The target was a (2Fe-2S) ferredoxin domain-containing protein from Bacillales: MDLEGRSDHFLMCHGKSCTRKGAEAVTNVIRETLAERDPAKTVHTTKTWCNGQCKHGPIVILYPKGTWYRSLTPILAKQLVLATLQQQPFFNHRFYRYTKGRFQKENDPKEG

The starting binder was a 112-residue nanobody: EVQLVESGGGLVQAGGSLRLSCVASGIGANLNAMAWYRQPPGNERDWVATILGDKTYYADSVKGRFTVSRDNAKNTLYLQMNSLEPEDTATYYCWDSINDIWGQGTLVTVSS

This is the structural model for those sequences.
Amino acid sequence: MDLEGRSDHFLMCHGKSCTRKGAEAVTNVIRETLAERDPAKTVHTTKTWCNGQCKHGPIVILYPKGTWYRSLTPILAKQLVLATLQQQPFFNHRFYRYTKGRFQKENDPKEG
Amino acid sequence: EVQLVESGGGLVQAGGSLRLSCVASGIGANLNAMAWYRQPPGNERDWVATILGDKTYYADSVKGRFTVSRDNAKNTLYLQMNSLEPEDTATYYCWDSINDIWGQGTLVTVSS
Repeated sequence: MDLEGRSDHFLMCHGKSCTRKGAEAVTNVIRETLAERDPAKTVHTTKTWCNGQCKHGPIVILYPKGTWYRSLTPILAKQLVLATLQQQPFFNHRFYRYTKGRFQKENDPKEG
Repeated sequence: EVQLVESGGGLVQAGGSLRLSCVASGIGANLNAMAWYRQPPGNERDWVATILGDKTYYADSVKGRFTVSRDNAKNTLYLQMNSLEPEDTATYYCWDSINDIWGQGTLVTVSS
């Protein structure tokens, strides 16, 4: 794999709890959306084992930015991919971000 | 104000079939991003199937046996369950991922 052509990498948790909560559907949507919308193959994907956050699953990590997303659904996963391909931030269900050399937990405003 | 009501559960012998219905009502109800989950007795709720737009996704344990579909004219989501096994015994819930609304569930019992 040639990393020079890659701008982003989704790490998709497939630990037991994330799988039970629908990680396979999330992964399939991410990969199908990339197959349709990323012909230059600028985004890589990898299934991982447990990341230690599966109680908040399904978990997806956007590398190299270091952004963690929690409780993803198929529709949120598609929106995340589309935003990533446009080099736009995605804020829904963002759990951690990496800034100034450290991870910072997102404050979760009540949605309604 | 969205409500979801499941029906169609019951007792069925292994190898049998059952069709579950989930009727959506209220302002803002739509069937674009819906899922079925199930909760076996004494266990956590597990993802079963998702419909997102015109795409469908299935947990490995039900692929080839279950089919999710919808009828927008009737505001109804369906789960067709074929080749039922005792391990499919659970309370089945539909979920509207856009509105984050769950139904009250319908019990499916599969006898050997």

The site was mostly helical. One stretch of the target ran from T19 to E36, with basic R20 and K21 at one end, A25 and V29 in the middle, and acidic E32 and E36 at the other. A second patch comprised T73, P74, I75 and K78. All structures and binding effects described here were computed, and none was measured. Numbering is sequential along each chain, not by an antibody scheme.

The nanobody's framework initially held the basic end: D46 formed a salt bridge with target R20, while W47 and Y37 hydrogen-bonded to the backbone of R20 and K21. CDR2 covered the middle and reached the second patch, which CDR1 and CDR3 also touched. Each design changed the template, meaning the best binder so far, and was compared with it.

## Design 1: positions 33 and 98

A33S/I98L lowered computed binding. Both original side chains had rested against target I75, and the variant had no reliable pose. Adding a hydroxyl and moving a branch point were modest changes, and the contacts did not explain their cost.

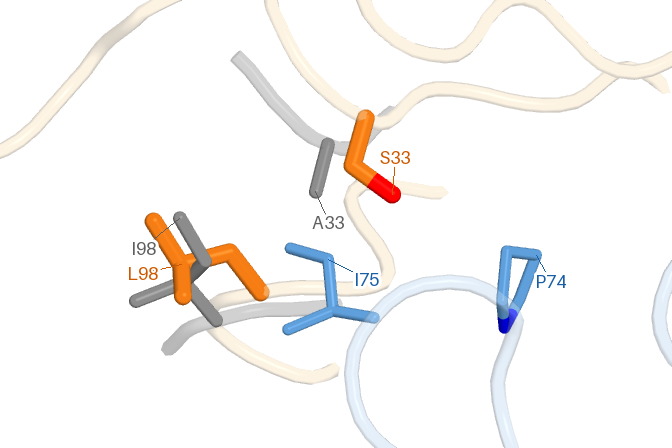
A33S/I98L near target P74 and I75, with old side chains in gray, new ones in orange and target residues in blue. These views use one predicted model apiece and draw its polar contacts as dashes; the description keeps to bonds found in a majority of the models.

## Design 2: positions 52 and 57

L52F/Y57F was less likely to bind, by the model. Binder L52 had packed against target V29, P74 and I75, while Y57 lay along A25, N28, V29 and E32 and hydrogen-bonded to E32. Phenylalanine lacks the hydroxyl for that bond, a possible reason why no clear pose emerged.

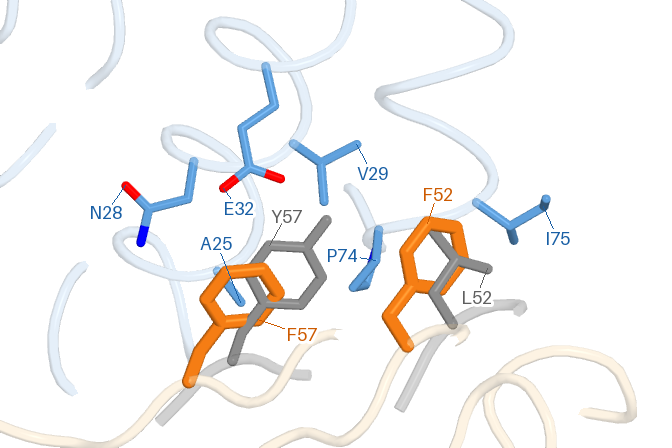
L52F/Y57F beside target A25, N28, V29, E32, P74 and I75.

## Design 3: positions 57 and 98

Y57F/I98T was expected to hurt. It again removed the hydroxyl facing target E32, and put a smaller, more polar residue where isoleucine had met target I75. Either could have left the placement uncertain.

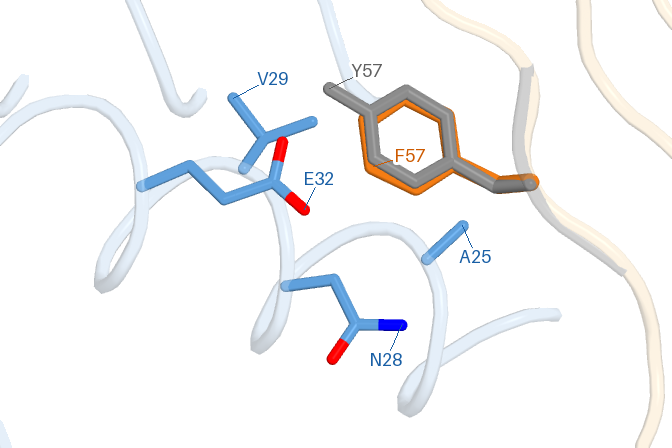
Y57F laid onto the template's pose, with target A25, N28, V29 and E32.

## Design 4: positions 30 and 33

With N30S/A33S, computed binding went down and the pose was unresolved. Binder N30 had no consistent contact to lose. S33 may have been a poorer neighbor for target I75 in this template, but it was not tested alone.

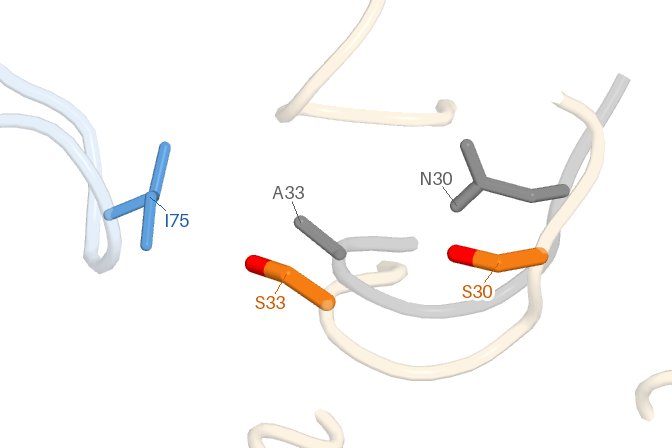
N30S/A33S with target I75.

## Design 5: positions 50 and 55

T50I/K55Y made binding less likely, by the model, and gave no dependable pose. Binder T50 had touched target P74, and K55 had formed a salt bridge with E32. Tyrosine could not supply that charge, and isoleucine added bulk at 50. The starting nanobody remained the template.

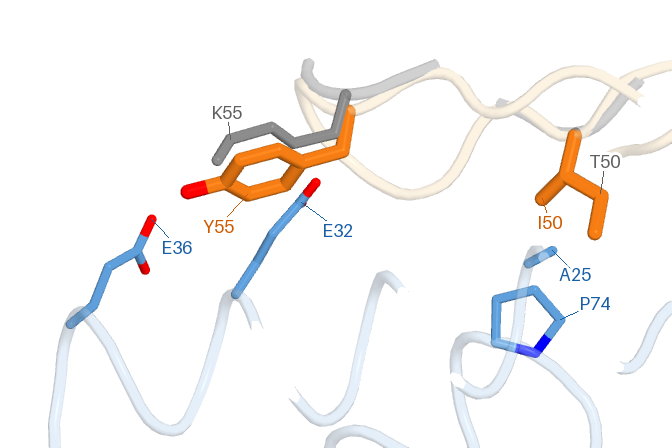
T50I/K55Y laid onto the template's pose, with target A25, E32, E36 and P74.

## Design 6: positions 33, 52, 55 and 98

A33S/L52F/K55R/I98L raised computed binding and became the template. Binder F52 kept leucine's contacts with target V29, P74 and I75 and extended to K78, while R55 preserved the salt bridge to E32. S33 only grazed P74, and L98 had no consistent contact. Elsewhere, binder Y37 gained packing against K21, T50 against A25 and S97 against T73.

Since A33S/I98L had been unfavorable alone, the CDR2 pair was the likelier source of the gain, perhaps because the broad ring covered more nonpolar surface.

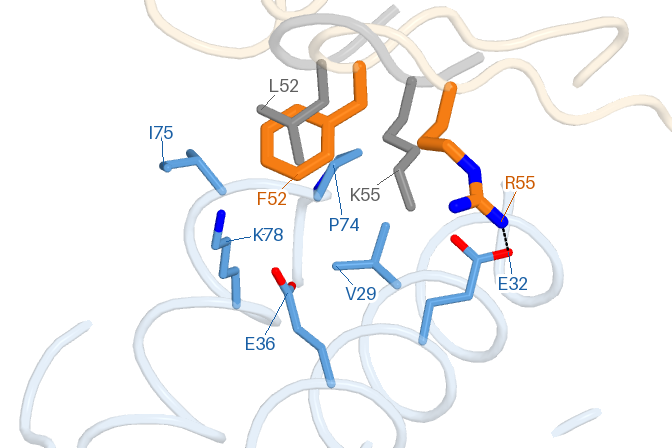
L52F/K55R among target V29, E32, E36, P74, I75 and K78.

## Design 7: positions 57 and 97

Y57V/S97V sent computed binding sharply down, with no settled pose. Valine could match neither the reach of Y57 along the target helix nor its hydrogen bond to E32. At 97, it replaced a small polar side chain next to target T73 with a branched nonpolar one.

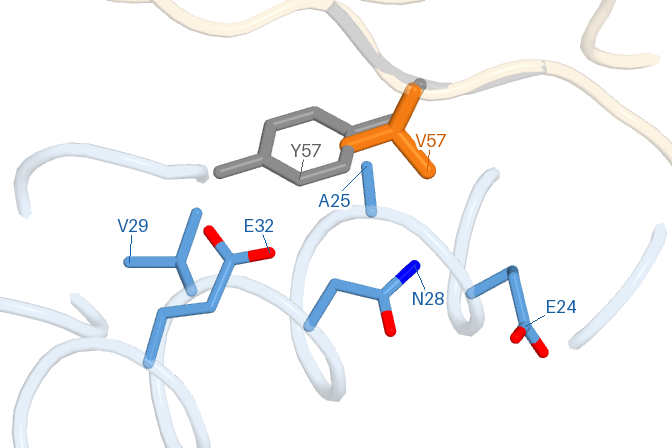
Y57V laid onto the template's pose, with target E24, A25, N28, V29 and E32.

## Design 8: positions 52, 55, 97 and 99

F52L/R55K/S97E/N99K was expected to hurt. Binder L52 retained only target I75 of the ring's four partners, and K55 paired with E36 instead of E32. Binder Y37 lost its hold on K21 and W47 its packing on E24, although T50 regained P74.

Binder E97 hydrogen-bonded to target T73 and the L76 backbone and packed against T73 and I75. Position 99 stayed out of steady contact. The new bonds apparently could not offset the losses in CDR2 and the framework.

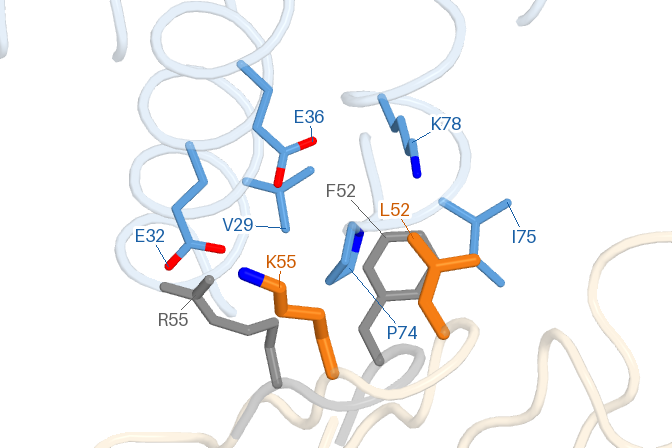
F52L/R55K among target V29, E32, E36, P74, I75 and K78.

## Design 9: positions 52 and 97

F52M/S97H was much less likely to bind, by the model, and could not be placed reliably. Flexible methionine may have filled the space between target V29 and the P74 patch less well than a rigid ring. Histidine also added bulk beside T73.

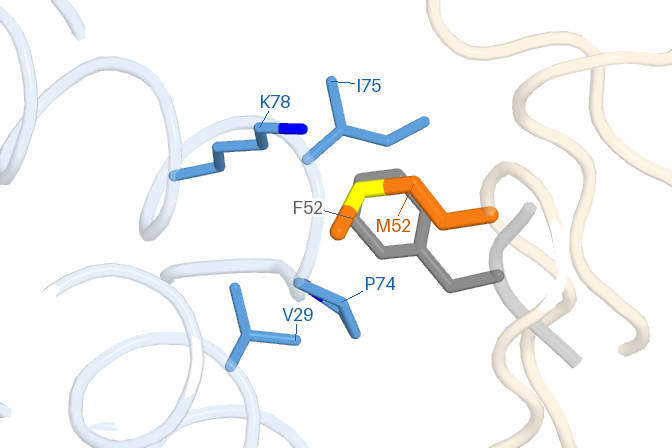
F52M with target V29, P74, I75 and K78.

## Design 10: positions 57 and 97

Y57L/S97F caused a large fall in computed binding, leaving the pose uncertain. Leucine kept nonpolar character against the target helix but gave up the ring and the bond to E32. Phenylalanine put a large group with no hydrogen-bonding capacity where serine had touched T73.

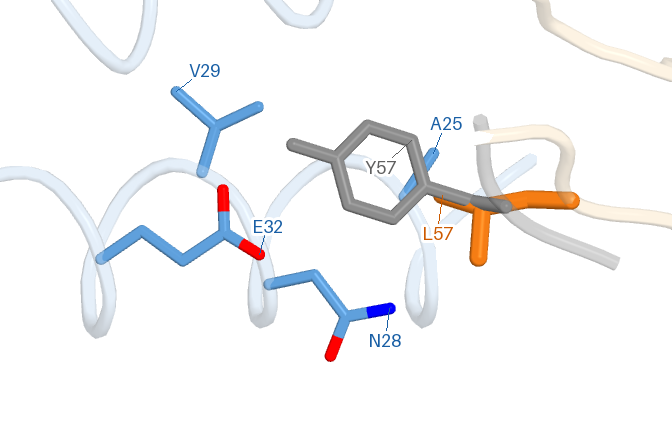
Y57L with target A25, N28, V29 and E32.

## Design 11: positions 52 and 55

F52V/R55K was expected to hurt badly, and no convincing pose was found. Lysine had still reached an acidic target residue in design 8, so suspicion fell more on valine, probably too short to span V29, P74, I75 and K78.

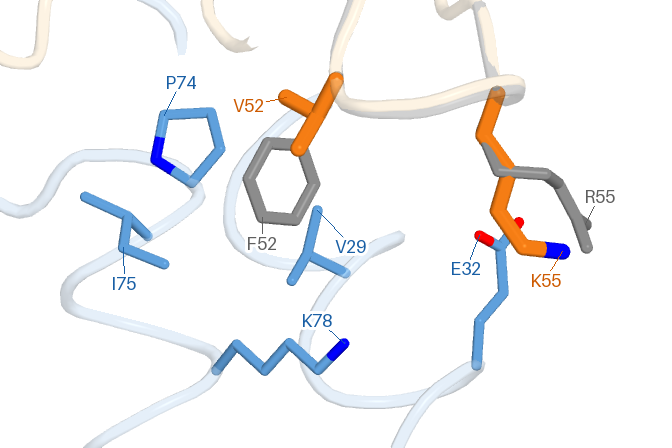
F52V/R55K laid onto the template's pose, with target V29, E32, P74, I75 and K78.

## Design 12: positions 30, 52, 97 and 99

Computed binding dropped steeply with N30S/F52L/S97E/N99K. As in design 8, the ring at 52 was gone, but this time no pose held. Binder N30 and N99 had no steady target partners, and the contacts did not explain why this combination fared worse.

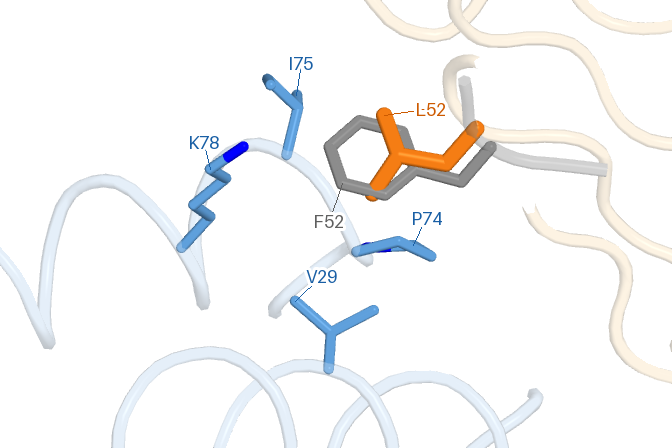
F52L with target V29, P74, I75 and K78.

## Design 13: positions 50 and 55

T50N/R55I made binding far less likely, by the model, with no trustworthy pose. Isoleucine removed the charge that had paired with target E32, and asparagine put a more polar group against the methyl of A25. Either mismatch could have contributed.

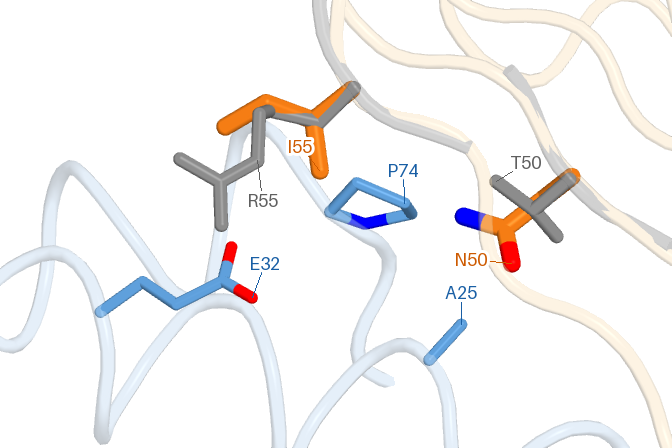
T50N/R55I laid onto the template's pose, with target A25, E32 and P74.

## Design 14: positions 95 and 97

W95R/S97D was expected to help and was carried forward. Binder W95 had packed against target T73, whereas R95 found no steady partner. D97 touched T73 as serine had. With no new contact to show, the gain was unexplained.

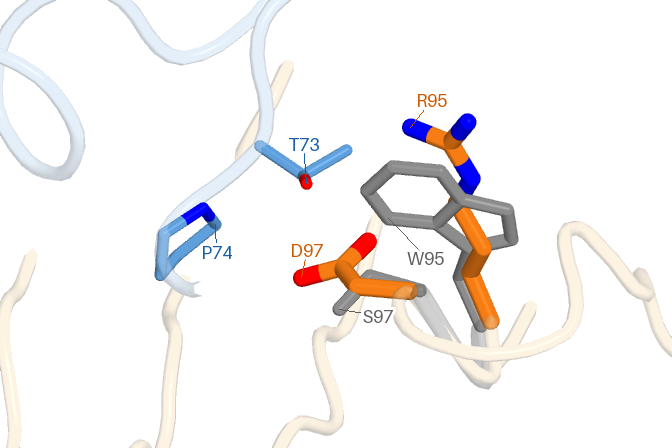
W95R/S97D near target T73 and P74.

## Design 15: positions 57 and 97

With Y57R/D97I, computed binding went far down and the pose became unreliable. Arginine could in principle pair with target E32, but lacked tyrosine's ring for covering A25, N28 and V29. Isoleucine simultaneously removed the polar group beside T73.

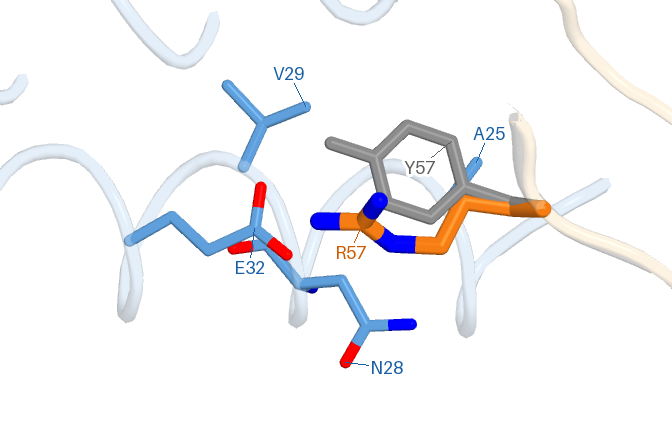
Y57R laid onto the template's pose, with target A25, N28, V29 and E32.

## Design 16: positions 95 and 97

R95Y/D97N was expected to hurt considerably and yielded no clear pose. Binder R95 had no steady contact, and asparagine kept the size of D97 beside target T73 while losing its charge. The carboxylate may have mattered, though neutral serine had been tolerated and tyrosine could have been responsible.

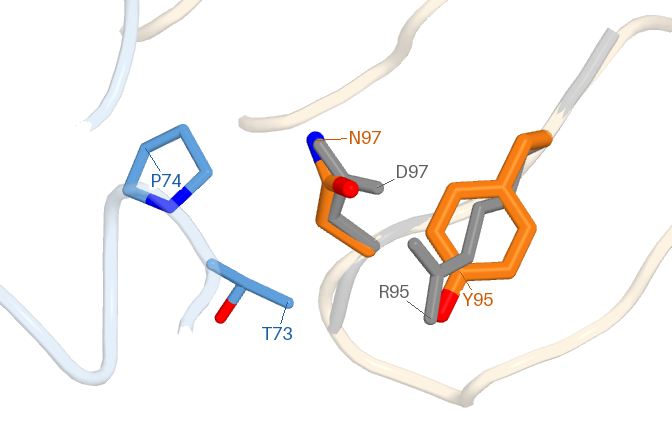
R95Y/D97N laid onto the template's pose, with target T73 and P74.

## Design 17: positions 32 and 95

N32Y/R95W was far more likely to bind, by the model, and became the template. The restored W95 packed against target T73 and P74, where arginine had made no steady contact. Binder Y32 merely brushed K78, which N32 had not steadily touched.

Binder S33 settled against I75, and D97 went from simple packing on T73 to hydrogen bonds with T73 and the I75 backbone. The two aromatics may have seated the loops so that the aspartate could accept these bonds, but their contributions were not separated.

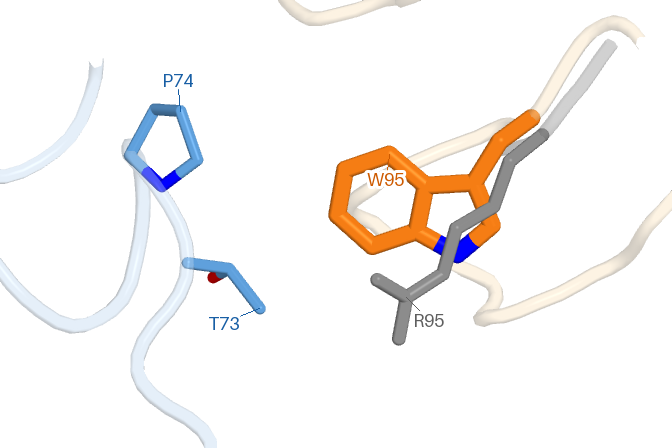
R95W with target T73 and P74.

## Design 18: positions 33 and 97

S33R/D97I brought computed binding down heavily, and the template was kept. Isoleucine could not reproduce the hydrogen bonds of D97 to target T73 and the I75 backbone. Arginine put a long, charged side chain where serine had fitted against I75. No reliable pose remained.

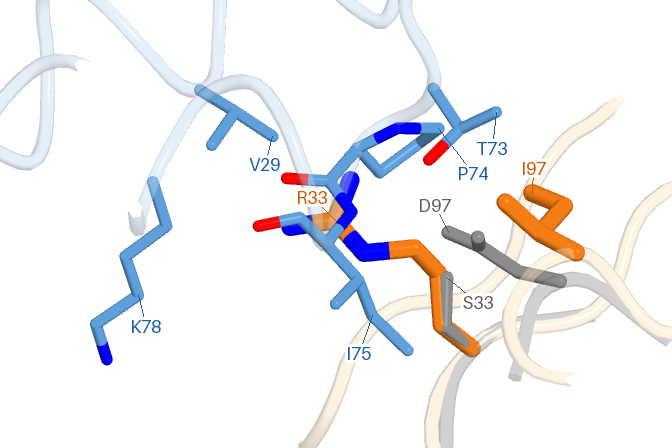
S33R/D97I laid onto the template's pose, with target V29, T73, P74, I75 and K78.

## The resulting binder

Design 17 was the best overall, with a confidently modelled interface and much better predicted binding than the start. It carried N32Y/A33S/L52F/K55R/S97D/I98L. In its final model, binder R55 reached both target E32 and E36, and L98 packed against I75.

Its sequence was: EVQLVESGGGLVQAGGSLRLSCVASGIGANLYSMAWYRQPPGNERDWVATIFGDRTYYADSVKGRFTVSRDNAKNTLYLQMNSLEPEDTATYYCWDDLNDIWGQGTLVTVSS

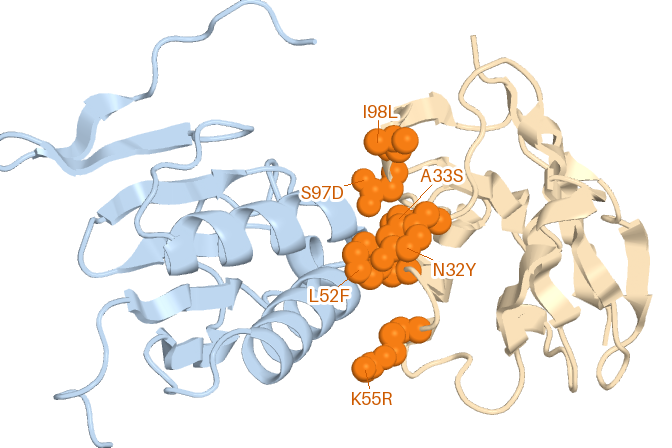
The final complex, with the target in pale blue, the binder in pale orange and side chains differing from the start as orange spheres.

## What the target wanted

The predictions favored aromatic cover of the target's nonpolar surface: binder Y57 along A25 to E32 with its hydroxyl intact, F52 spanning V29 and the P74 patch, and W95 on T73 and P74. Around these, they favored a positive charge at 55 facing E32 and E36, aspartate at 97 accepting hydrogen bonds from T73 and the I75 backbone, and small residues at 33 and 50. Framework Y37, D46 and W47 held the R20 and K21 end and were never varied.

The predictions argued against replacing Y57, exchanging F52 for a nonaromatic residue, neutralizing 55, or putting nonpolar side chains at 97. Every design combined changes, so these preferences remained inferences, and context mattered: A33S, I98L and L52F each appeared in unfavorable designs before joining a favorable one.